Scientist: The target is TATA-box-binding protein 2 from Haloferax volcanii. Its site is a stretch of beta strands and their adjoining loops.

The target sequence is: MSGPADSIEIQNVVASTGIGQELDLEALADDLPGADFNPDNFPGLVYRTQDPKAAALIFRSGKIVCTGAKSIDDVHDALGIIFDKLRELKIPVDDEPEITVQNIVSSADLGHNLNLNALAIGLGLEDVEYEPEQFPGLVYRMDEPKVVILLFGSGKIVITGGKRTDDAETAVEEIVERIDALGLLG

The starting design, a 66-residue minibinder with three helices, is: MTEEQIIEGLIPFEVYDTALKLGEVKIVLTPEQRKRLFEIIAEKNLDAQEGIIEFFKLIKEVVKEQ

Colleague: All the structures and binding effects here are computed predictions, so they may be mistaken.

Scientist: The binder's F56, in helix 3, rests against the target's F135. What does F56V do?

Colleague: The modelled interface deteriorates sharply, and the binder can no longer be placed reliably. Valine is probably too short to replace the contact between the two aromatic rings.

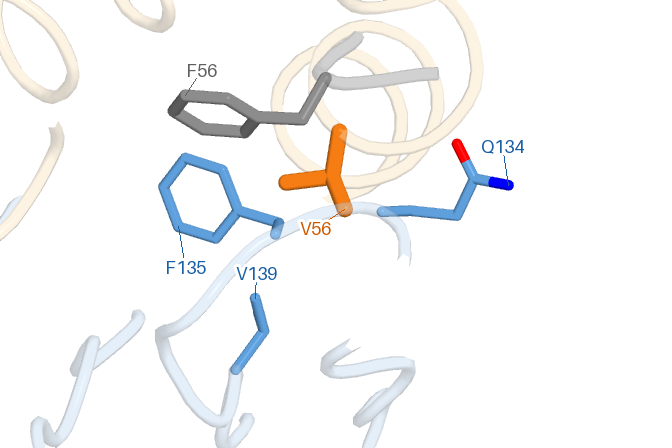
F56V with the old side chain in gray, the new one in orange, and target residues Q134, F135 and V139 in blue. Each close-up shows one of several predicted models, with close polar atoms joined by dashes; the text counts only contacts that most of the models share.

Scientist: E14, in the binder's helix 1, hydrogen-bonds to target N12 and T67. What about E14S?

Colleague: That mutation improves the modelled interface, giving us the current lead. Serine keeps the bond to N12, gives up T67 and touches target V105, while binder L10 gains contact with target V14. A small, neutral side chain may be easier to bury against these strands than a charged one.

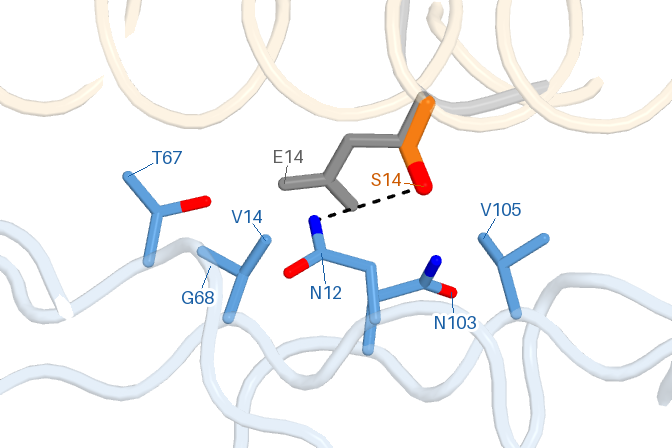
E14S among target residues N12, V14, T67 and V105.

Scientist: And if that serine, beside target N12 and V105, is replaced through S14P?

Colleague: There is a large deterioration, with no dependable model of the complex. Proline lacks the hydroxyl and likely distorts the helix, so serine stays.

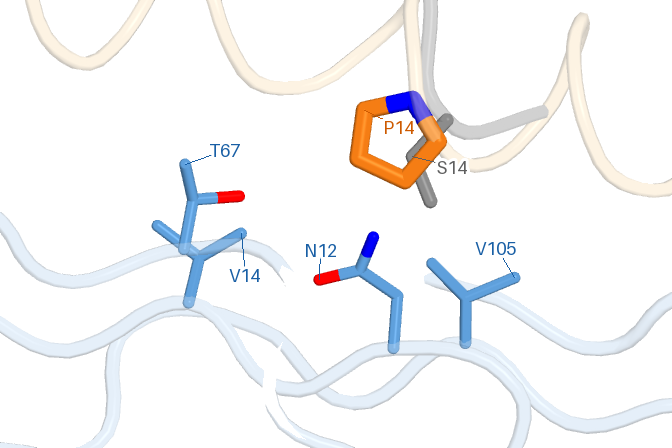
S14P near target residues N12, T67 and V105.

Scientist: Binder I7, also in helix 1, lies against target V65 and Q102. How does I7W fare?

Colleague: The modelled interface deteriorates. Tryptophan has the same partners, and binder I53 gains target E131, but binder L10 loses target V14. The bulky ring may nudge helix 1 out of place.

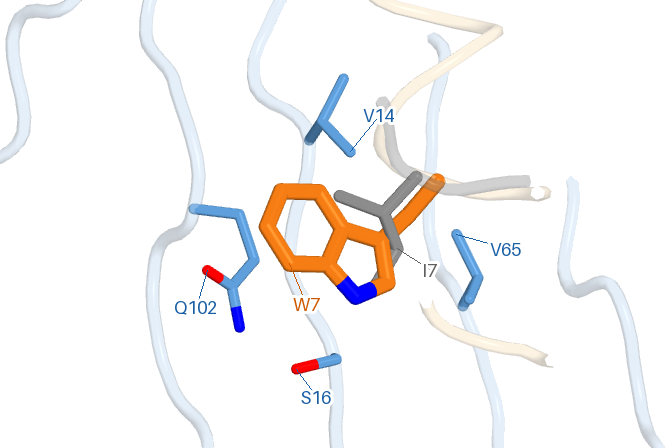
I7W with target residues V14, V65 and Q102.

Scientist: Its neighbor I6 touches the target's F42 and F59. What happens with I6V?

Colleague: An improvement in the modelled interface makes this the current lead. Valine keeps both aromatic partners, while binder K35 and I53 settle against target N41 and E131 respectively. Perhaps the shorter side chain lets the helices sit more comfortably.

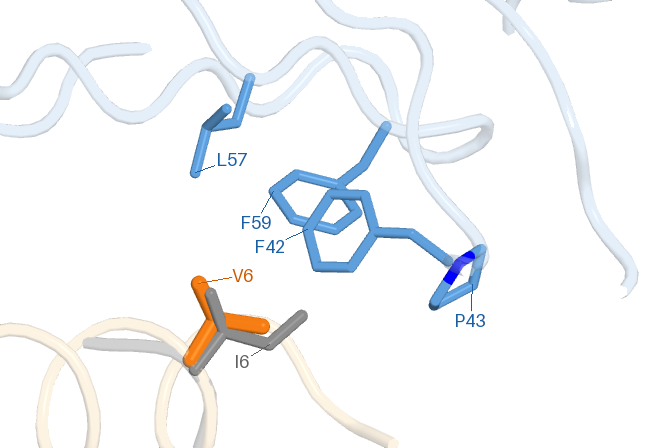
I6V beside target residues F42, P43, L57 and F59.

Scientist: E39, in the binder's helix 2, has no lasting contact with the target. What comes of E39K?

Colleague: It makes the modelled interface deteriorate. Lysine finds no partner either, binder K35 stops resting on target N41, and binder E50 loses its backbone hydrogen bond with target R141. Any effect of the charge reversal seems indirect.

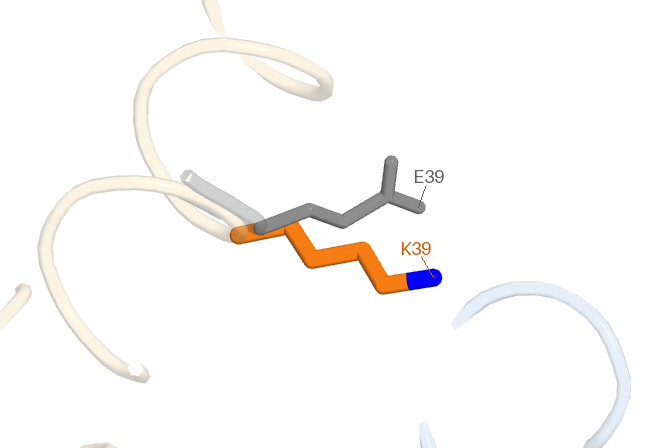
E39K, with no target residue close enough to show.

Scientist: The next trial combines L22K, Q49K and K60M. In helix 1, L22 touches target S107 and K156. Loop residue Q49 meets target V148 and has a backbone bond with R141. In helix 3, K60 bonds to the backbone of target E133 and lies along Q134. What results?

Colleague: Together they bring a deterioration. K22 forms a salt bridge with target E9 in place of leucine's packing, K49 only grazes its former partners, and M60 makes no sustained contact. The salt bridge apparently cannot offset the losses, though no single mutation can be blamed.

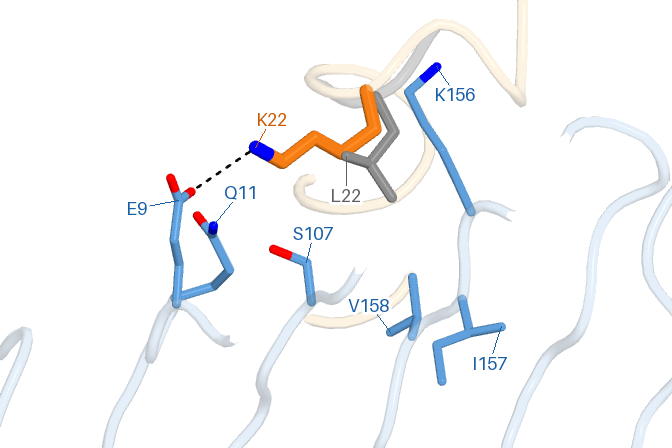
L22K with target residues E9, S107 and K156.

Scientist: What about K26P, at a binder loop position with no regular target partner?

Colleague: The modelled interface is essentially unchanged, and the current lead keeps lysine. Proline also stays clear of the target. Elsewhere, binder V15 gains target L150, while packing against target F135 and N41 is reduced.

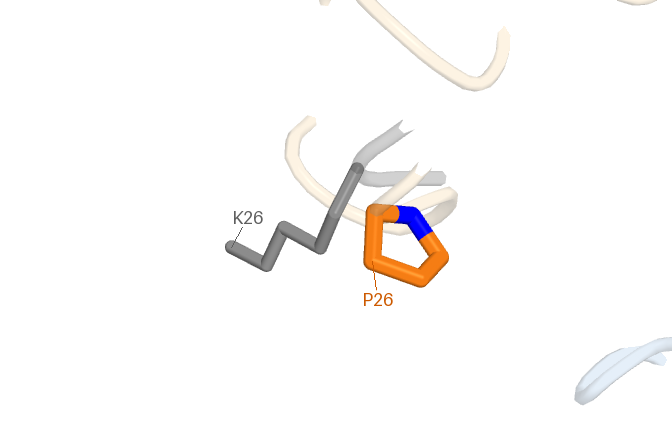
K26P, with no target residue near enough to draw.

Scientist: Binder K21, in helix 1, hydrogen-bonds to target Q11 but sits near the like charge of target K70. How does K21L turn out?

Colleague: The deterioration is severe, leaving the binder's placement uncertain. Leucine cannot make that side-chain bond, which may matter more than relieving the repulsion.

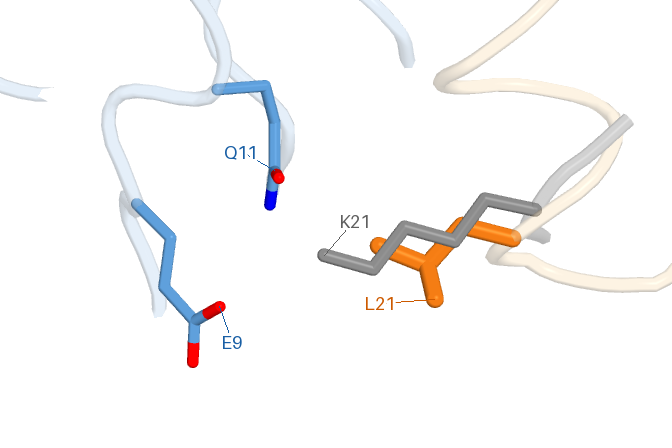
K21L near target residues E9 and Q11.

Scientist: A48, in the binder's loop before helix 3, makes no consistent target contact. What does A48S do?

Colleague: The modelled interface improves, and S48 joins the current lead. Serine has no target partner, and binder K35 and I53 lose their packing with target N41 and E131, so the contacts don't explain the gain.

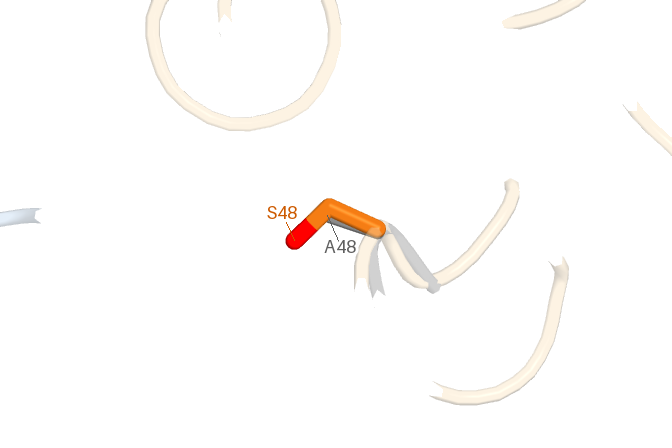
A48S, with no target residue within drawing range.

Scientist: Now take M1L, I7Y and E50Y together. The binder's M1 brushes target F42 and P43, I7 meets target V65 and Q102, and loop residue E50 has a salt bridge and a backbone bond with target R141.

Colleague: Here the modelled interface deteriorates greatly despite new contacts. L1 rests on P43, Y7 adds target S16 and a hydrogen bond to Q102, and Y50 trades the salt bridge for packing. Binder E3 loses its bond to target S61, and binder L10 loses target V14. That echoes I7W, but this trial cannot separate the mutations.

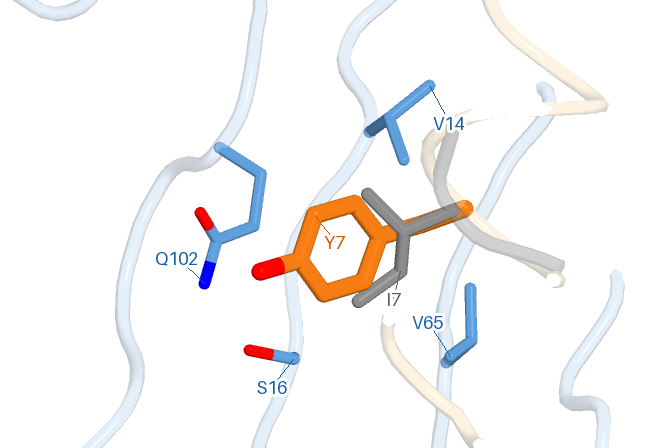
I7Y with target residues V14, S16, V65 and Q102.

Scientist: Back at binder F56, against target F135, what does F56I give?

Colleague: A deterioration. Isoleucine still reaches F135, and the binder gains contacts nearby, but its Q49 and E50 lose their backbone bonds with target R141, and its L10 loses target V14. Taken with F56V, this suggests that a flat ring fits better than a branched side chain.

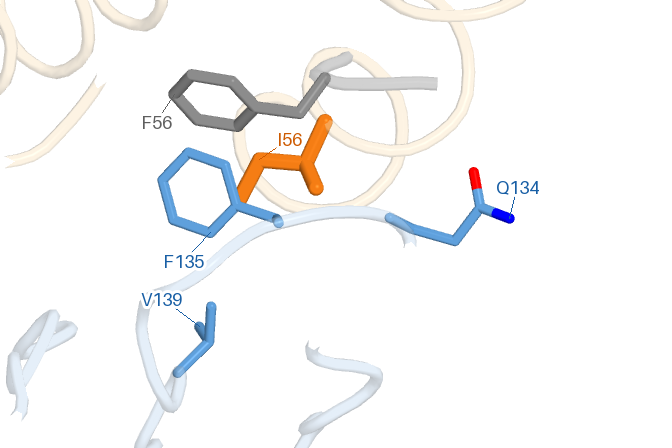
F56I beside target residues Q134, F135 and V139.

Scientist: Binder K26 still lacks a target partner. What does K26P do in the current lead, which now carries S48?

Colleague: This time the modelled interface deteriorates badly. Proline makes no contact itself. Binder A19 and F38 gain target F152 and F42 respectively, but the backbone bonds with target R141 and the packing on target V14 disappear. The two loop mutations may be incompatible, so a tolerated change need not transfer between designs.

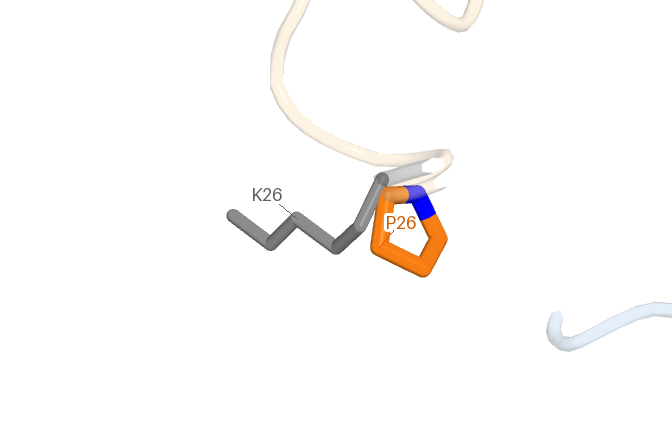
K26P, with no target residue close enough to appear.

Scientist: And V6I, restoring the binder's original residue against target F42 and F59?

Colleague: The modelled interface suffers a large deterioration. The partners are identical, so the contacts don't account for it, but the direction agrees with the earlier preference for valine.

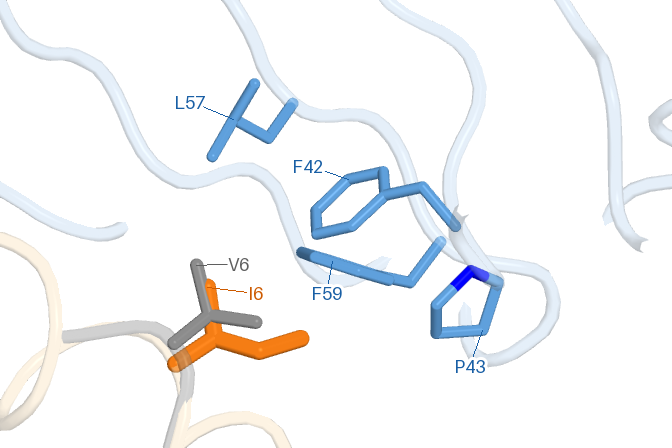
V6I with target residues F42, P43, L57 and F59.

Scientist: In the current lead, V15 of helix 1 nestles against target V105, L150 and T160. What about V15L?

Colleague: With leucine, the modelled interface deteriorates. It keeps those partners, and packing on target N41 and E131 even returns. Possibly the larger side chain fits this spot less well.

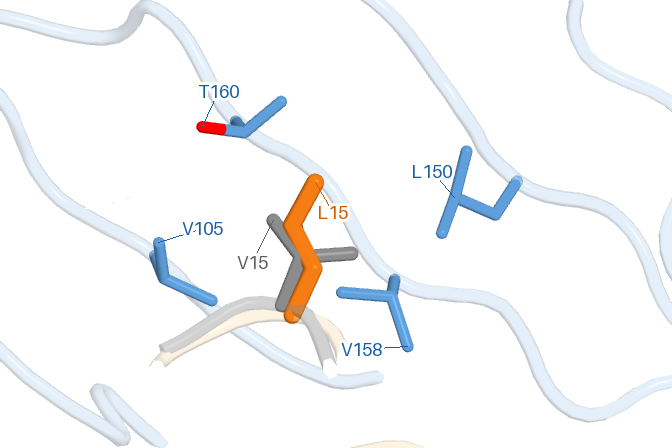
V15L among target residues V105, L150, V158 and T160.

Scientist: P12F, D47N and I59V fall in the binder's helix 1, a loop and helix 3. None of the old residues holds a target contact. How does that trial go?

Colleague: It improves the modelled interface, and all three are kept. The new residues also stay off the target. Binder L10, K35 and I53 gain packing on target L57, N41 and E131 respectively, and binder K21 is no longer near target K70. However, K35 loses its hydrogen bond to N41, and binder V25 leaves target F135. The helices may have resettled, but no one mutation can take the credit.

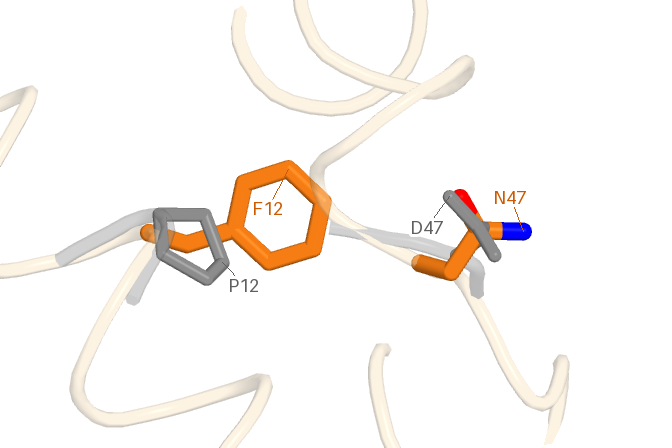
P12F and D47N, with no target residue near enough to show.

Scientist: Which design is best overall?

Colleague: That one, carrying I6V, P12F, E14S, D47N, A48S and I59V. Its modelled interface is greatly improved over the start and confidently predicted. Its sequence is: MTEEQVIEGLIFFSVYDTALKLGEVKIVLTPEQRKRLFEIIAEKNLNSQEGIIEFFKLVKEVVKEQ

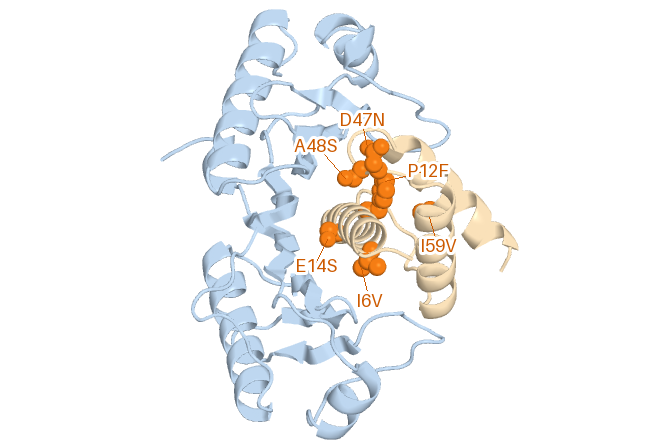
The final complex, with the target pale blue, the binder pale orange and the side chains that differ from the start as orange spheres.

Scientist: So what does this target want from a binder?

Colleague: The predictions favor compact side chains where helix 1 crosses the strands: V6 against target F42 and F59, I7 against target V65, V15 against target V105 and T160, and a small polar S14 bonded to target N12. They also favor K21 bonded to target Q11 and an aromatic F56 against target F135. Keeping L22, Q49, E50 and K60 looks sensible, though they are changed only in groups.

They disfavor extra bulk at binder positions 6, 7 and 15, proline at 14, leucine at 21 and smaller branched residues at 56. Positions away from the target need care too: the predictions favor serine at 48, but go against lysine at 39 and, once S48 is present, proline at 26.